# Nanobody replacements against a Thermoproteus exosome subunit

The site on this Thermoproteus exosome subunit posed a problem of mixed chemistry. Along a helix and neighbouring strands, hydrophobic side chains lay among acidic and basic ones, so a binder had to cover nonpolar surface without stranding charges away from water or a partner. All structures and outcomes here were computed, and none rests on a binding measurement.

Target sequence: MRCVAEISVLVHATEDLDKVVESLRQFFGDLPYVIQKLEGHYGNPIYLITALQPDCARLLERLCPAVSKAQQEGEWFVRLDKQKLVRGEVALSNSDDVVRIRIKGGRCGG

Starting nanobody: EVQLVESGGGVVQPGRSLRLSCAASGFTFSDYFMHWVRQAPGKGLEWIGNILYKGTTFYNPSLKSLVTISRDDSTNTLYLQMNSLRAEDTAIYYCARSNGIKVVYSGRGLDSWGKGTLVTVSS

The predicted pose of the binder on its target:
């Protein structure tokens, strides 16, 4: 099975959408990002950015130093701190403010 | 009511530069991603690139070194700067706006187009 990654991130109305998209480009490359404008709970706009990385082996090389190996069965998830990624820093996060990566067909180390 | 009007086309010699403009009206220009697309004689549409709300750009890789897209939200104007023009850059150039679902790094999802401006690169 080929390594495929699905990337998603929510961008709230108070954030700079361009800056988030540029940060995704810097880390994941020039993917065909799809941006959907959604309506938040109070009628405020939020944006959902999604993209598919159809061959994620190189992405895994960049993620694996930070990722726990215990959760890498079948399809699994990496959650990166969105605000740190906007600053060029790769860090895992358990918060709700993340870049979410769903990985299928790939795993870190043995 | 949505109108996009391209201008700045004409005959230009190879190696020269050219700046195209697109005047937008009938919608809130700053709320849309904007795109440039071209069509050479007898060929299909070729996406050149786009520009997001705050000036972030994505380009067709084959054209990236030749073009720069910019926008001026205060004048509702989209620009395409083309450098080092070649005969194969002869085409009708169109500006277009995105629809409600915005596809970055692609010419898909465009709902309104201008009439185009012809650029002819010829000795």

Each step was compared with the reference, the best design up to that point.

## Step 1: Y53N/T56W

Y53N/T56W, both in CDR2, gave a predicted loss, and the starting design remained the reference. Y53 had rested against target L17 and Y47, while T56 had hydrogen-bonded to target D18. The variant could not be placed reliably, so lost packing at 53 and crowding at 56 were both possible causes.

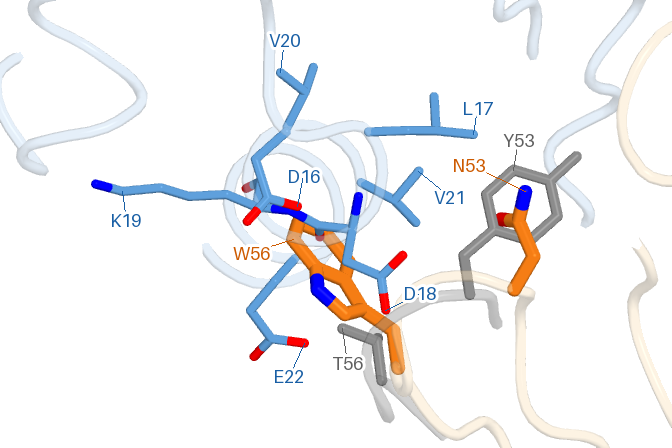
Y53N/T56W laid onto the earlier pose near target L17, D18 and E22, with old side chains gray, new ones orange and target residues blue. These views use one predicted model apiece and draw its polar contacts as dashes; only those that persist from model to model count as bonds in the text.

## Step 2: Y53L/I101Y

A predicted gain followed Y53L/I101Y, which became the reference. L53 kept the contact with target L17 and the backbone hydrogen bond to target D18, but missed target Y47 in this model. In CDR3, residue 101 only grazed the target strand before and after, and binder V104 lost its contacts with target Y33 and I35. These changes did not explain the gain.

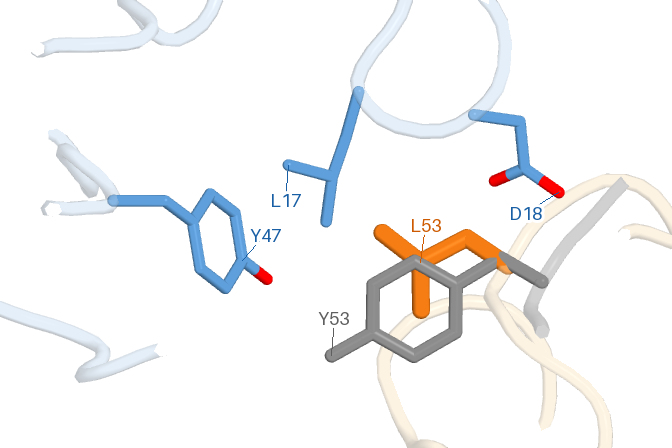
Y53L beside target L17, D18 and Y47.

## Step 3: G55S

G55S in CDR2 brought a predicted gain and was carried forward. Serine kept glycine's backbone hydrogen bond to target D18. The new contacts arose nearby: binder L52 reached target I35, and binder K54 formed a salt bridge with target D16. Serine is less flexible than glycine and may have steadied the loop in a shape that suited its neighbours.

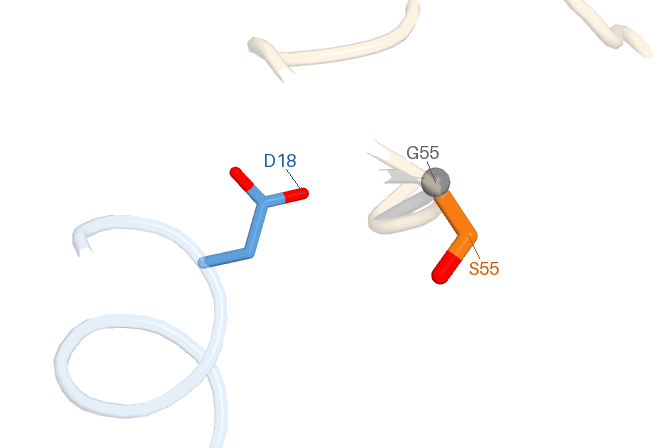
G55S next to target D18.

## Step 4: N99D

N99D in CDR3 left the prediction essentially unchanged and was not kept. Asparagine had made no consistent target contact, and aspartate only brushed target K37. The charges were complementary, but the encounter was perhaps too glancing to matter.

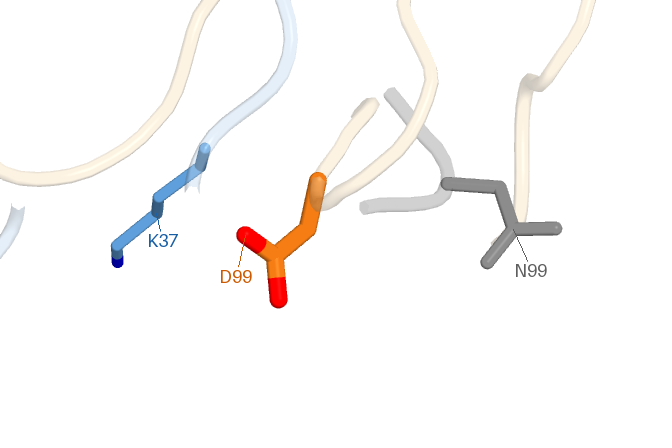
N99D near target K37, with the old binder laid onto the new pose.

## Step 5: L52I/Y105H

L52I/Y105H produced a large predicted loss. In CDR2, L52 had spanned target V21 and I35, whereas isoleucine met target D18 and V21. Binder L53 lost its backbone bond to target D18, and binder K54 its packing against target D16. In CDR3, histidine gave up tyrosine's contact with target P32. Isoleucine branches closer to the backbone and may have distorted CDR2, but either replacement could have contributed.

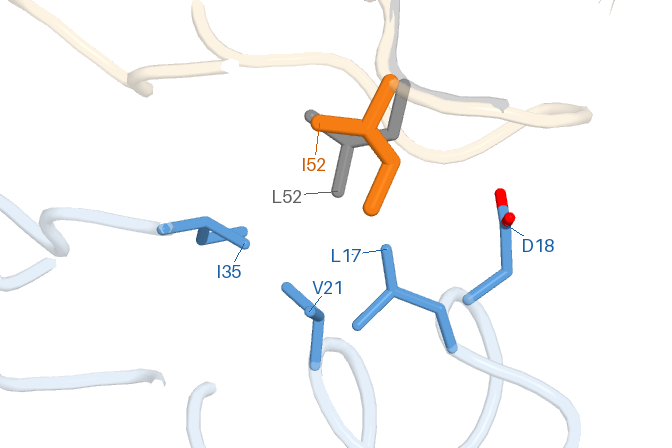
L52I among target L17, D18, V21 and I35.

## Step 6: K54H/F58Y

The CDR2 pair K54H/F58Y led to a large predicted loss, with no dependable model of the complex. K54 had paired with target D16, and F58 had lain against target V21, R25 and Y33. Histidine is shorter than lysine and mostly neutral, while tyrosine adds a hydroxyl that needs room and a partner. Their effects could not be separated here.

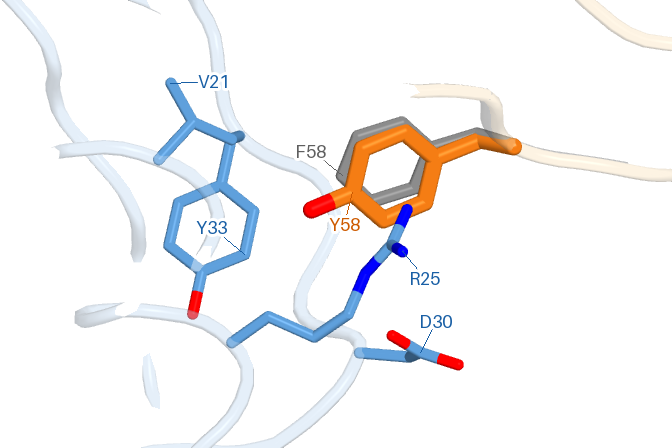
F58Y overlaid on the earlier pose, with target V21, R25, D30 and Y33.

## Step 7: F33R

With F33R in CDR1, the predicted loss was large. Binder F33 had covered target L17 and I35, bridging helix and strand. The variant found no convincing placement, probably because these nonpolar side chains could not compensate for burying arginine's charge.

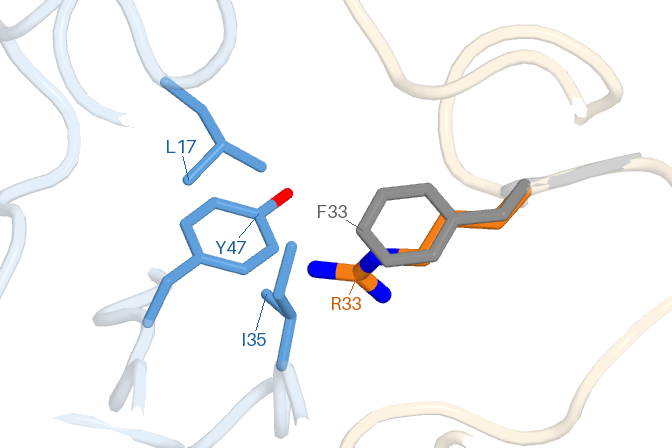
F33R set onto the earlier pose beside target L17, I35 and Y47.

## Step 8: K54N

K54N alone caused a large predicted loss. Lysine had lain against target D16 and D18, forming a salt bridge with the former, and the variant's binding geometry was uncertain. Asparagine lacks both the reach and the positive charge that appeared to suit this acidic patch.

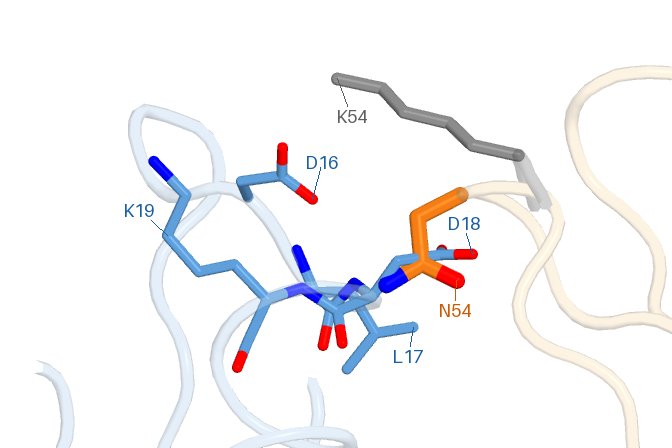
K54N superimposed on the earlier pose near target D16, L17, D18 and K19.

## Step 9: L53K

L53K came out as a predicted loss. Like leucine in the current reference, lysine touched target L17 and Y47 and made the backbone bond to target D18, so the contacts alone gave no explanation. The cost of drawing a charge partly out of water was one possibility.

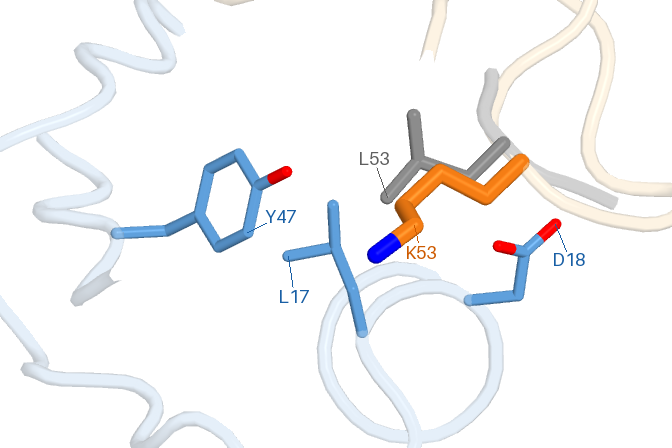
L53K with target L17, D18 and Y47.

## Step 10: Y101I

Y101I, a return to the starting residue, made no appreciable predicted difference, and the reference kept tyrosine. Both residues merely skimmed the strand around target I35 and Q36. This suggested that the gain in step 2 owed more to Y53L, although S55 was now also present.

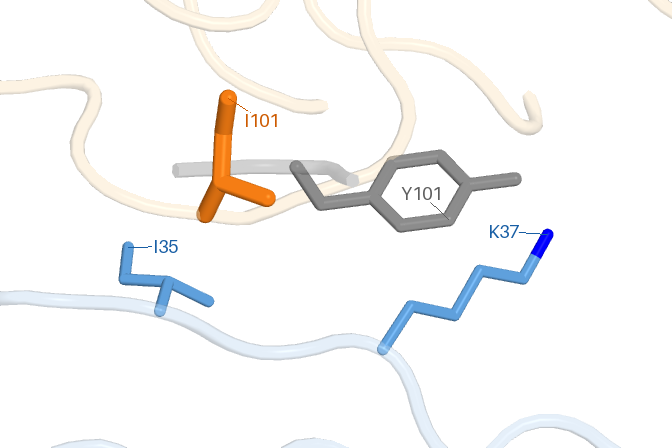
Y101I near target I35 and K37.

## Step 11: L53Y/F58D

A large predicted loss accompanied L53Y/F58D, and no reliable complex emerged. Tyrosine at 53 had fitted against target L17 and Y47 in the starting design, which made F58D the likelier cause. Aspartate might attract target R25, but it offered little to replace the ring's packing against target V21 and Y33.

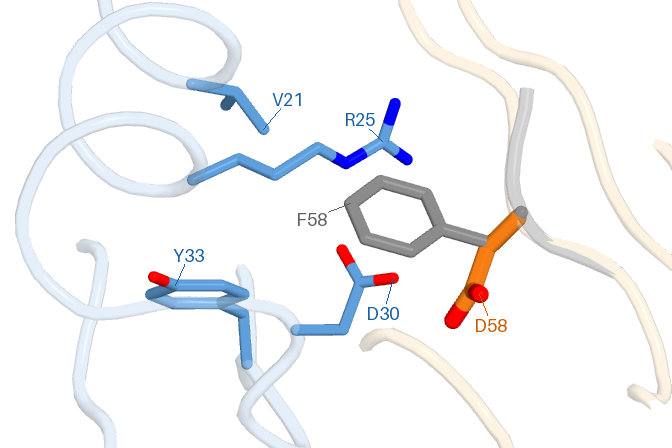
F58D laid onto the earlier pose among target V21, R25, D30 and Y33.

## Step 12: L52E/T57F

L52E/T57F in CDR2 also gave a large predicted loss, leaving the pose unresolved. Glutamate would have put a charge where leucine met target V21 and I35. T57 had made a backbone hydrogen bond to target R25, which a bulky ring might have disturbed indirectly. Neither replacement was tested alone.

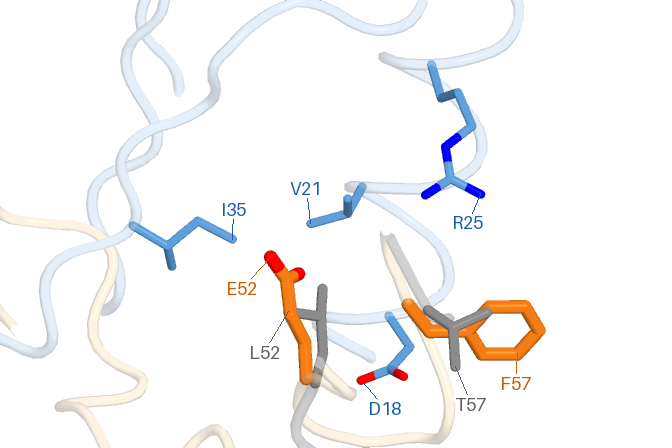
L52E/T57F overlaid on the earlier pose with target D18, V21, R25 and I35.

## Step 13: F33L

F33L resulted in a predicted loss, milder than that from arginine. Leucine held target I35 but no longer reached target L17, and a new backbone hydrogen bond from binder D31 to target Y47 did not make up the difference. The position seemed to need the ring's breadth as well as its hydrophobicity.

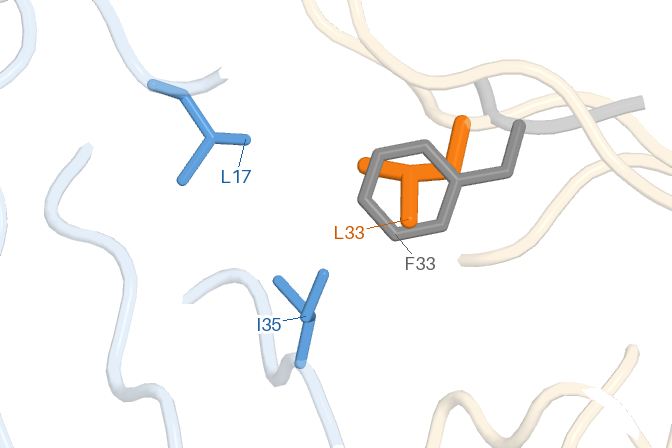
F33L beside target L17 and I35.

## Step 14: K102G

The prediction for K102G in CDR3 was about level with the reference, which stayed in place. Lysine's packing against target V34 gave way to a hydrogen bond between the backbones of glycine and target I35. Such pairing needs no side chain, which may explain the tolerance.

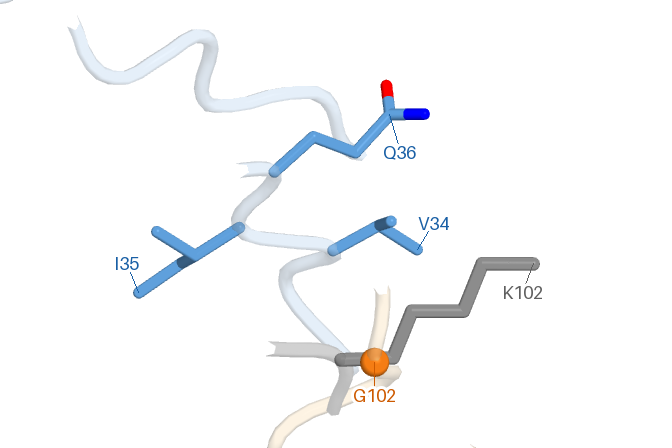
K102G alongside target V34, I35 and Q36.

## Step 15: F58P

F58P incurred a large predicted loss, and the variant could not be positioned with confidence. Proline removed the ring that had covered target V21, R25 and Y33. It also restricts the backbone and lacks an amide hydrogen, so both packing and local shape may have suffered.

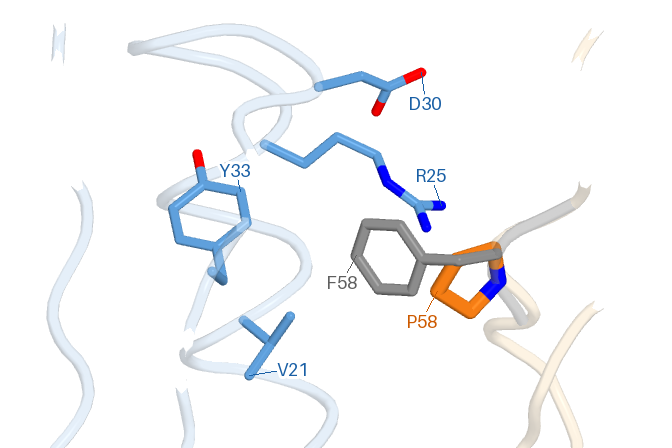
F58P set onto the earlier pose near target V21, R25, D30 and Y33.

## Step 16: T56Y

For T56Y, the outcome was a large predicted loss. Threonine had nestled against target D18 and E22 and hydrogen-bonded to both. Tyrosine, which yielded no trustworthy pose, carries its hydroxyl much farther out. A tight space beside the helix would account for this result and would also fit the loss with tryptophan in step 1.

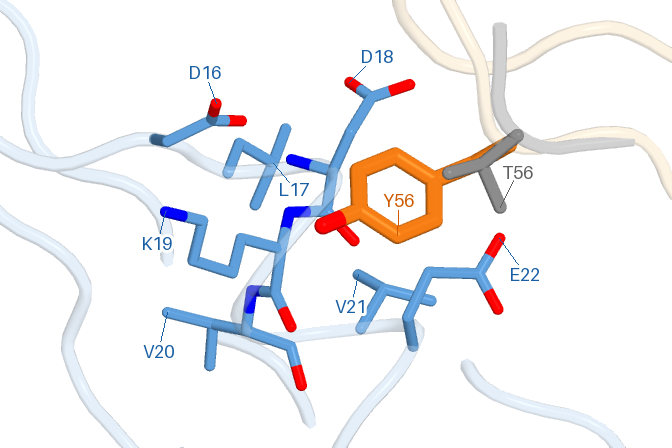
T56Y superimposed on the earlier pose by target D18, V21 and E22.

## Step 17: N99D/Y101I

N99D/Y101I gave a predicted gain and became the reference. D99 now packed against target K37, while I101 lay against target I35 and paired with its backbone. Neither replacement had helped alone in steps 4 and 10, so they appeared to cooperate. Charge attraction and a smaller side chain at 101 may jointly have let CDR3 settle against the strand.

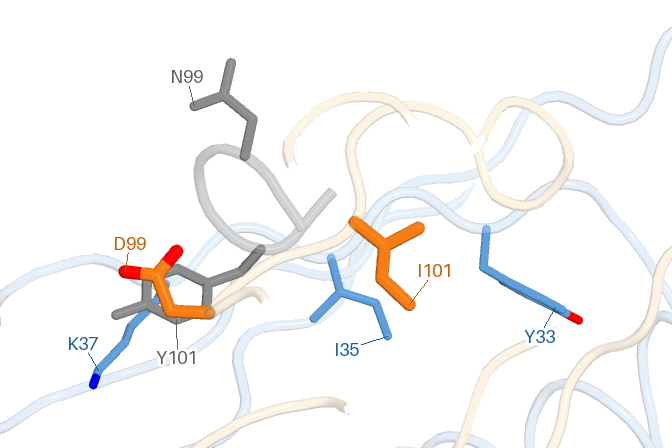
N99D/Y101I beside target Y33, I35 and K37.

## The resulting design

The best design overall came from step 17. It differed from the start by Y53L/G55S/N99D and showed a large predicted gain over it, with a confidently modelled interface.

Final nanobody: EVQLVESGGGVVQPGRSLRLSCAASGFTFSDYFMHWVRQAPGKGLEWIGNILLKSTTFYNPSLKSLVTISRDDSTNTLYLQMNSLRAEDTAIYYCARSDGIKVVYSGRGLDSWGKGTLVTVSS

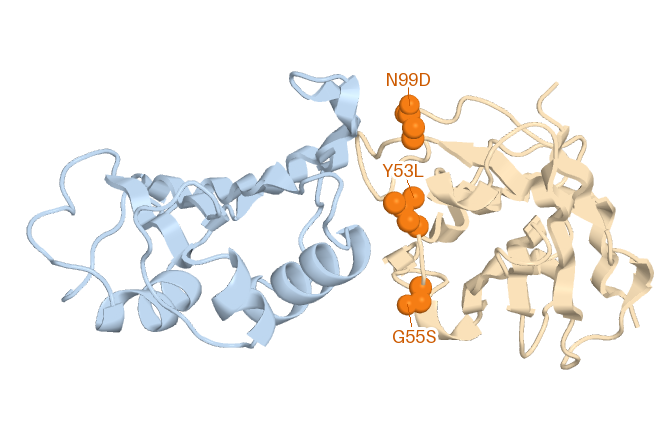
The whole final complex, with the target pale blue, the binder pale orange and the Y53L/G55S/N99D side chains as orange spheres.

## What this target wants from a binder

The predictions favored hydrophobic cover across helix and strand: binder F33 over target L17 and I35, L52 over target V21 and I35, L53 against target L17 and Y47, and F58 against target V21, R25 and Y33.

At the acidic patch of target D16, D18 and E22, they favored a long, positive K54 followed by the small, polar S55 and T56. In CDR3, they preferred an acidic D99 at target K37 combined with I101 at target I35, while the side chain at binder position 102 seemed dispensable.

The modelled losses argued against charges at the binder's hydrophobic positions, a smaller side chain at 33, a short neutral one at 54, bulky rings at 56 and proline at 58. Every variant that replaced F58 fared far worse, so the predictions favored leaving that ring in place.